Nanobody variants against a Bacteroidales ASCH domain-containing protein

Target sequence, possibly one domain of the full protein: MEKLVTIIDQLPLASRPYTAQDGTQKVFNSRGFILSDGIDEFYAEMTGDMAVAAGEYDTGVWHKVQGYMRQRSFQDKNGVTRYENQIFITKLI

Starting nanobody (VHH): QLQLVESGGGLVQAGGSMRLSCAASRNSDIWEMGWHRQAPGKQRELVAKIFFGRPSYADSVKGRFTISRDNTKNTVYLQMNSLKVEDTAVYYCAARVTGLPEDYWGQGTQVTVSS

Co-folded model of the target and the binder:
Amino acid sequence: MEKLVTIIDQLPLASRPYTAQDGTQKVFNSRGFILSDGIDEFYAEMTGDMAVAAGEYDTGVWHKVQGYMRQRSFQDKNGVTRYENQIFITKLI
Amino acid sequence: QLQLVESGGGLVQAGGSMRLSCAASRNSDIWEMGWHRQAPGKQRELVAKIFFGRPSYADSVKGRFTISRDNTKNTVYLQMNSLKVEDTAVYYCAARVTGLPEDYWGQGTQVTVSS
Repeated sequence: MEKLVTIIDQLPLASRPYTAQDGTQKVFNSRGFILSDGIDEFYAEMTGDMAVAAGEYDTGVWHKVQGYMRQRSFQDKNGVTRYENQIFITKLI
Repeated sequence: QLQLVESGGGLVQAGGSMRLSCAASRNSDIWEMGWHRQAPGKQRELVAKIFFGRPSYADSVKGRFTISRDNTKNTVYLQMNSLKVEDTAVYYCAARVTGLPEDYWGQGTQVTVSS
């Protein structure tokens, strides 16, 4: 999907270590964005090398965001599986 | 690790007011905060949340409760007015952070509204 947005806020890089299936220690990098299409505000997340390389975007202009929605799953404190849809950024121009 | 600490709960008569506070140990990667409540024998329900200064409320509390956030103190507040016996519950602070799908939760604070 593709949308014209303004950037309301750009959150700092979050880096979270994890152990890959092969036992290798890796880091999951992500960066949150609060975006507006002029009607609604929504949270979207940039991940990986793009999140690390991202600079500060101009909040005073319209940007083009490309991305997709993916369902995340996790288990809560009681062992119940929960689901949440998350918007991921693939390009921000 | 992010820590959330609630305060301000207690006993209040119906029609009264009470303000809850939730202090966060940091706020730099928090993109949403809110309050949930759980009455005895009931499921935990959303009461109010604040997304980048934009509040939203459950229908049962609209016009009576106000959520606000003070980023200088890493604190979110819930002002509760015109309290009803039905508002009796444990109130939990919740926060959403970058890169994690689940909420962080506080320990909860008891609010008891007597008739």

All structures and binding outcomes here are computed, and none has been measured in an experiment. Residues are numbered sequentially along each chain, not by an antibody scheme.

The site lies mostly on the target's strands, where a hydrophobic patch (I8, I34, F42, Y43) is accompanied by charged residues (R16, E41, E45, E84). In the starting model, binder CDR1 reaches target P12, R16 and Y43, while CDR2 covers the hydrophobic patch and pairs with target E41. CDR3 extends from target A14 and R16 across S30, R31 and E45 to F74 and E84. Each mutant is made from, and compared with, the best design so far, called the parent sequence.

Mutant 1. Following G99S, the binder is predicted to hold the target less tightly. In the parent, this CDR3 glycine makes a backbone hydrogen bond with target E45, whereas the serine mutant cannot be placed reliably. The loop may lack room for a side chain, or need a backbone shape that glycine adopts most easily. G99 stays.

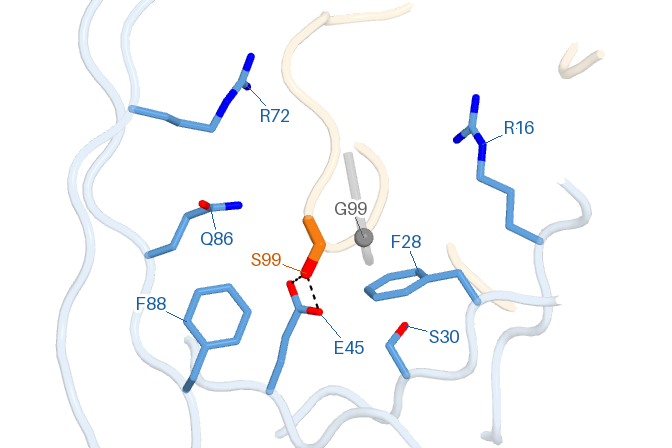
G99S near target R16, S30, E45 and R72, with the old residue in gray, the new one in orange and target residues in blue. Dashes in these pictures mark polar contacts in a single prediction; the description keeps to bonds found in a majority of the models.

Mutant 2. D29E, predicted outcome: binding on par with the parent sequence. Aspartate at this CDR1 position forms a salt bridge with target R16, and glutamate forms the same bridge. The charge is conserved, and the extra methylene seems to offer no useful reach. The change is not carried forward.

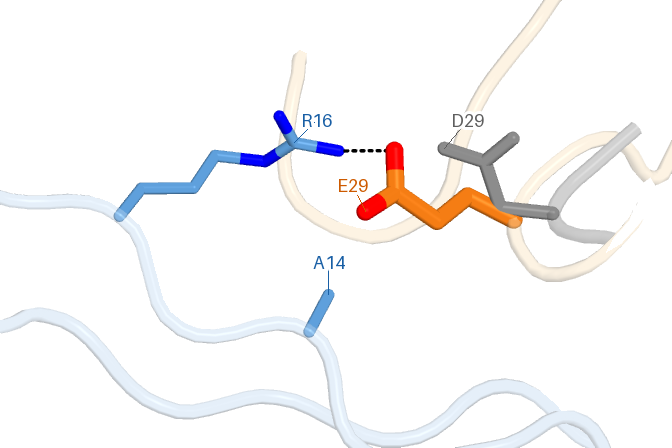
D29E in the binder, beside target A14 and R16.

Mutant 3. L100Q appears inconsequential for predicted binding. The CDR3 leucine rests against target R16, and so does glutamine, which suggests that this position does not need a hydrophobic side chain. Elsewhere, binder Q38 gains a hydrogen bond to target N78 and binder R44 meets target K77, without a net benefit. The parent sequence is unchanged.

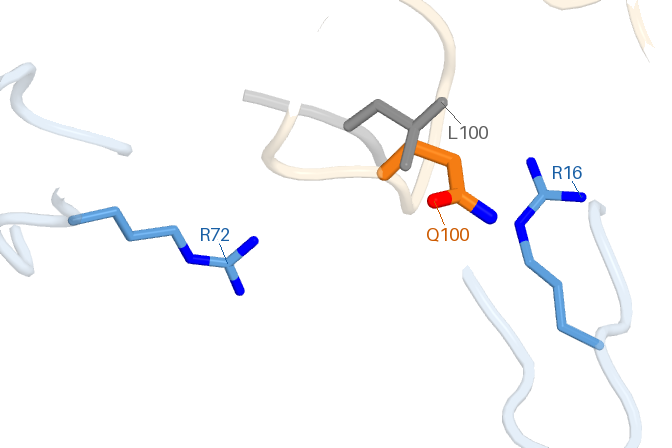
L100Q shown with target R16 and R72.

Mutant 4. With R96Y, the binder is expected to bind less tightly. The parent's CDR3 arginine lies against target E84 and forms a salt bridge with it. The mutant has no dependable modelled arrangement, but a neutral ring cannot replace that charge pair, a plausible reason for the decline. R96 is retained.

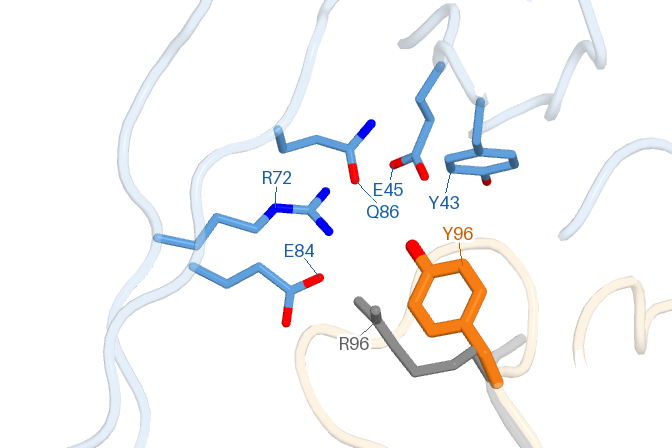
R96Y laid onto the parent's pose, with target Y43, E45, R72 and E84.

Mutant 5. T98H, computed outcome: likely looser than the parent sequence. T98 in CDR3 nestles against target A14, S30 and R31 and makes a backbone hydrogen bond with target R16. Where histidine would sit is uncertain, though its ring may be too bulky for a space that suits threonine. The change is dropped.

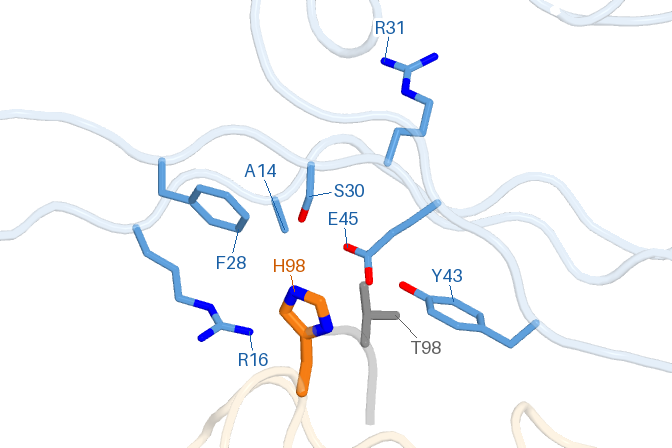
T98H among target A14, R16, S30, R31 and Y43.

Mutant 6. F52S appears beneficial to predicted binding. The CDR2 phenylalanine contacts target I8 and I34. Serine gives up I8, still touches I34 and adds a hydrogen bond to target E41, while binder R54 now also lies against E41. A small hydroxyl seems to suit this border between hydrophobic and acidic surface better than a large ring. This mutant becomes the parent sequence.

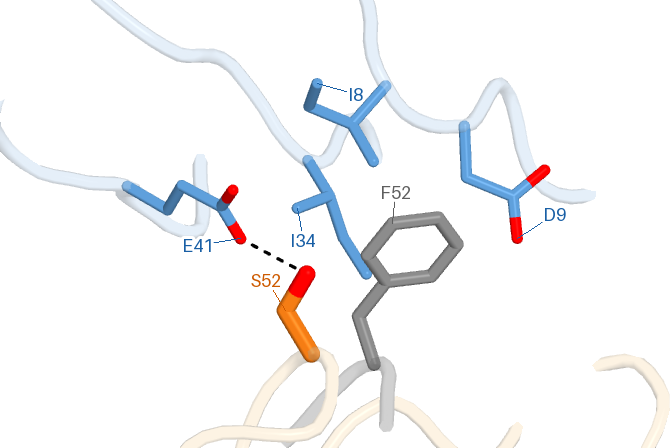
F52S beside target I8, D9, I34 and E41.

Mutant 7. Following D29G, the binder is predicted to bind more tightly. The CDR1 aspartate's salt bridge to target R16 disappears, and glycine only grazes target L11 and P12, so the contacts do not explain the gain. Extra backbone freedom in the loop is one possibility. The parent sequence now carries F52S+D29G.

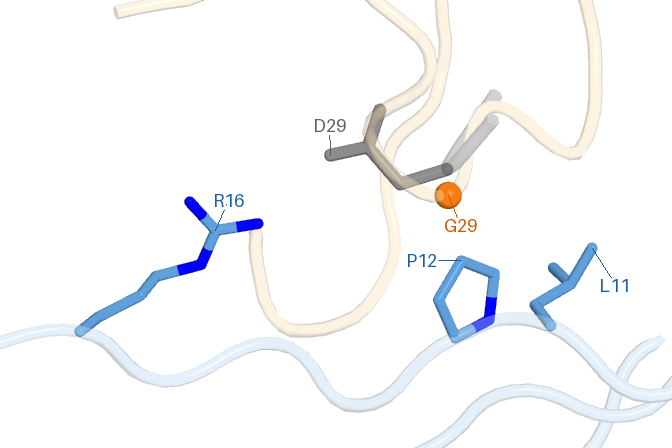
D29G shown with target L11, P12 and R16.

Mutant 8. T98Y, predicted outcome: far looser than the parent sequence. The CDR3 threonine now hydrogen bonds to target Y43, in addition to its contacts with target A14, R16, S30 and R31. Tyrosine yields no trustworthy placement. As with histidine, a ring probably overfills this spot, and keeping a hydroxyl on a much longer side chain does not compensate. T98 stays.

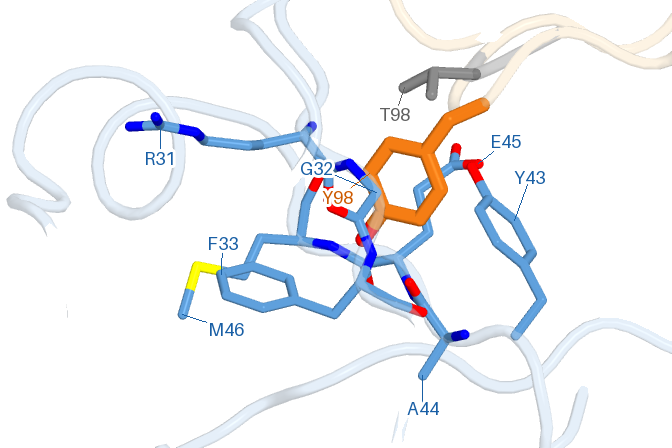
T98Y superimposed on the parent's pose, among target R31, G32, Y43 and E45.

Mutant 9. G99Y appears strongly detrimental to modelled binding. The parent's backbone hydrogen bond with target E45 holds this part of CDR3 close to the surface, and the mutant's position is unresolved. Both serine and tyrosine do worse than glycine, consistent with a tight or conformationally demanding point in the loop. The change is set aside.

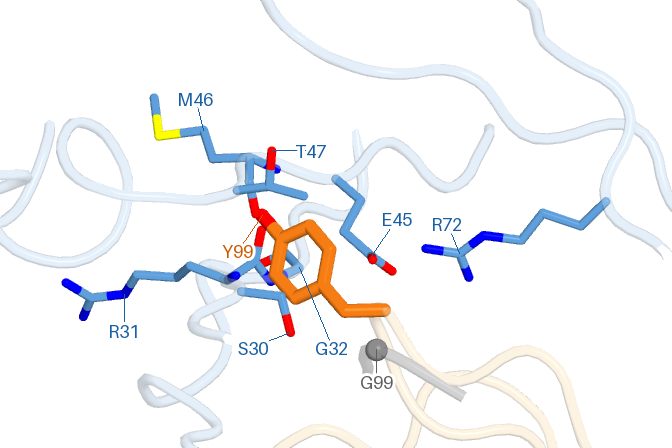
G99Y laid onto the parent's pose, near target S30, R31, G32 and E45.

Mutant 10. After S52Q, the binder is expected to bind much less tightly. The CDR2 serine hydrogen bonds to target E41, while no reliable contacts can be assigned to glutamine. Glutamine can also donate hydrogen bonds, so polarity alone seems insufficient. Taken with phenylalanine, it points to a preference for a short side chain. S52 is kept.

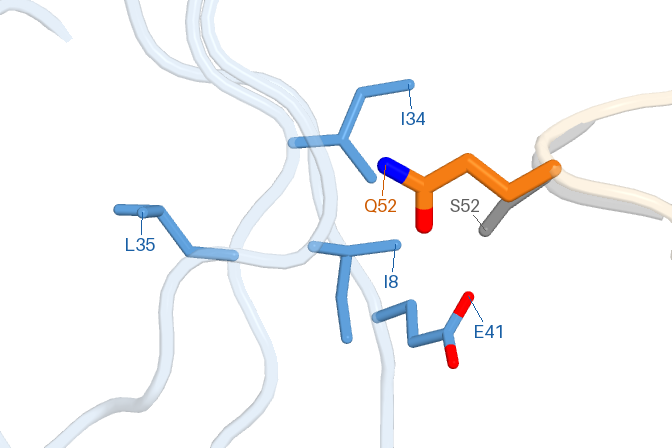
S52Q overlaid on the parent's pose, with target I8, I34, L35 and E41.

Mutant 11. R54Y, computed outcome: much weaker binding than the parent sequence. R54 in CDR2 lies along target E41 and forms a salt bridge with it. The tyrosine mutant does not settle into a credible complex. Removing the positive charge is a likely cause, since the target presents both D40 and E41 here. R54 remains.

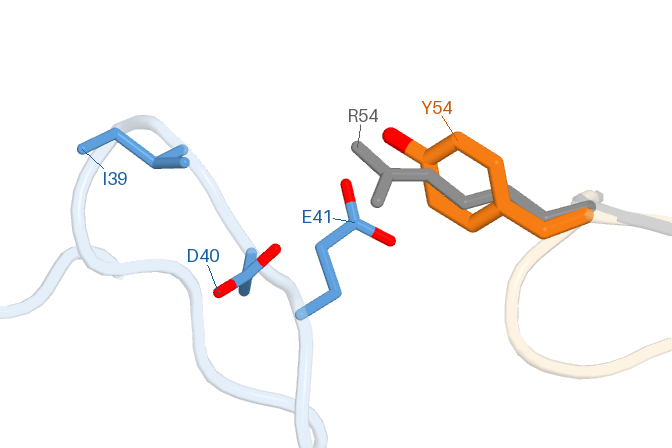
R54Y placed on the parent's pose, beside target I39, D40 and E41.

Mutant 12. W31Y appears detrimental to predicted binding. In the parent, the CDR1 tryptophan spans target L11 and Y43, but tyrosine reaches only Y43. The smaller ring presumably covers less of this hydrophobic surface, so even an exchange between aromatics has a cost. The parent sequence keeps W31.

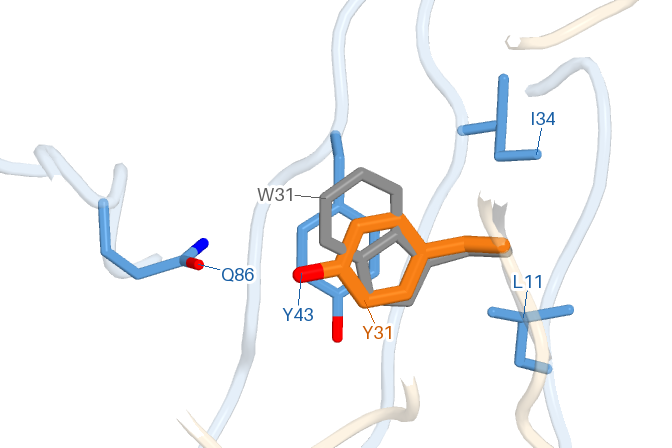
W31Y among target L11, I34, Y43 and Q86.

Mutant 13. Following L100D, tighter binding is predicted. Where the CDR3 leucine simply rests on target R16, aspartate forms a salt bridge. New backbone hydrogen bonds link binder G99 to target R16, binder P101 to target R72, and binder R44 to target N78, while binder E102 leaves target F74. Since neutral glutamine made little difference in an earlier parent, the negative charge probably matters, perhaps by helping to reseat the loop. The parent sequence becomes F52S+D29G+L100D.

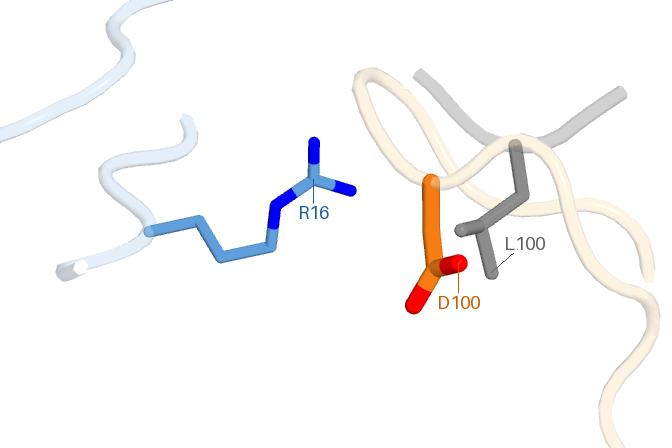
L100D in the binder, next to target R16.

Mutant 14. E102G, predicted outcome: about level with the parent sequence. The CDR3 glutamate has no consistent partner, whereas glycine makes a backbone hydrogen bond with target E84, and binder P101 gains contact with target F74. Meanwhile, binder Q43 loses target N78, and binder R44 loses target K77 and N78. These gains and losses may cancel. The change is not adopted.

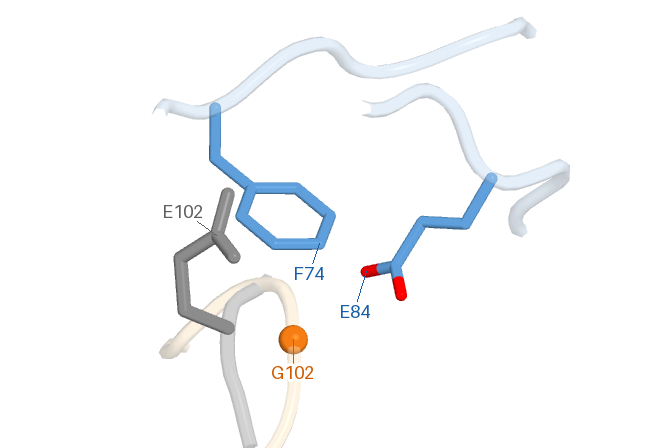
E102G near target F74 and E84, with the parent binder laid onto the mutant's pose.

Mutant 15. P101E appears highly unfavorable for computed binding. The CDR3 proline sits against target R72 and shares a backbone hydrogen bond with it. Glutamate could in principle pair with that arginine, yet no convincing bound structure emerges. Proline's rigid ring may be needed to hold the loop in shape. P101 stays.

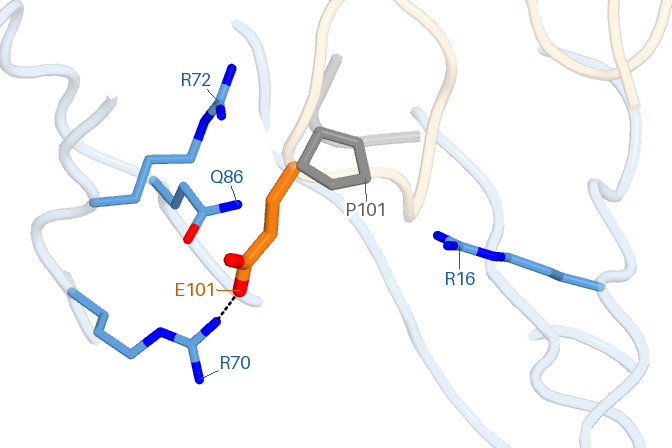
P101E shown with target R16, R70, R72 and Q86.

Mutant 16. With R96K, the binder is predicted to bind less tightly. Lysine preserves the CDR3 salt bridge to target E84 and avoids arginine's close approach to the like-charged target R72. However, binder D103 now sits near the similarly acidic target E84, and binder Q43 and R44 lose their hold on the target's K77–N78 loop. Alongside the tyrosine result, this suggests that arginine's shape matters as well as its charge. R96 is retained.

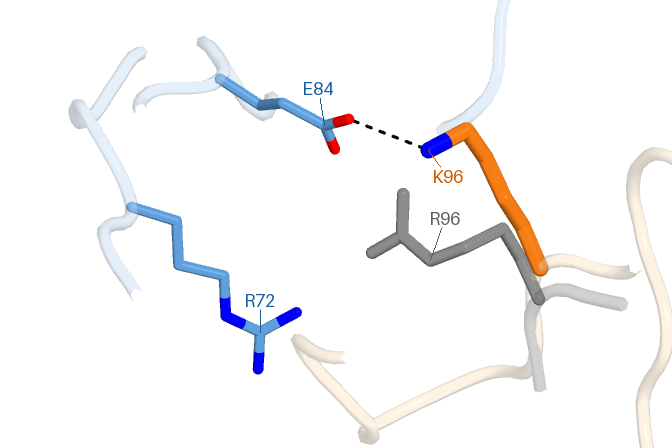
R96K beside target R72 and E84.

The best design of the series is F52S+D29G+L100D. Its predicted binding is far better than that of the starting nanobody, and its interface is modelled with moderate confidence.

Final sequence: QLQLVESGGGLVQAGGSMRLSCAASRNSGIWEMGWHRQAPGKQRELVAKIFSGRPSYADSVKGRFTISRDNTKNTVYLQMNSLKVEDTAVYYCAARVTGDPEDYWGQGTQVTVSS

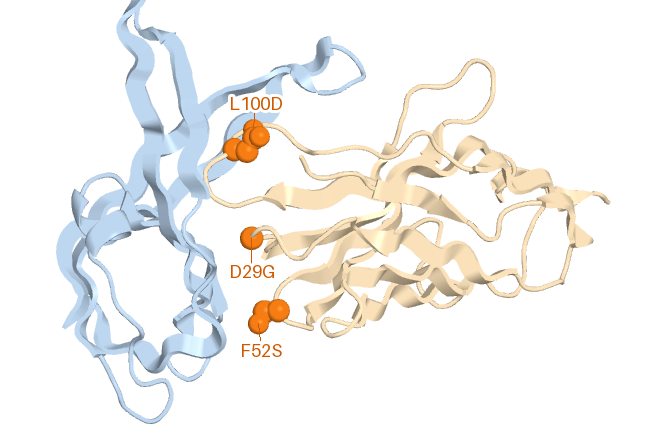
The whole final complex, with the target in pale blue, the binder in pale orange and the changes F52S+D29G+L100D as orange spheres.

For this target, the predictions favor aromatic cover over the hydrophobic patch, with well-matched polar partners around it. Binder position 31 prefers tryptophan to tyrosine against target Y43. Binder F51 contacts target I34, E41, F42 and Y43, although no mutant tests it. At the edge of the patch, target E41 is best served by a small serine at binder position 52 and an arginine at 54.

In CDR3, the predictions favor arginine at 96 for target E84, compact threonine at 98 against target A14, S30 and R31, and glycine at 99 for backbone bonds with target R16 and E45. They also favor aspartate at 100 for target R16 and proline at 101 against target R72. An acid facing R16 seems useful from binder position 100 but dispensable at 29, where glycine does better. Binder position 102 accepts either glutamate or glycine. Framework residues Q43, R44 and W105 meet the target's K77–N78 loop, but their contribution is not isolated.

The changes to avoid, by these predictions, are rings at binder position 98, side chains at 99, larger residues at 52, a smaller ring at 31, and loss of P101 or of either interface arginine at 54 and 96. Even a conservative replacement that keeps a salt bridge can cost contacts elsewhere, so each change is best judged across the whole modelled interface.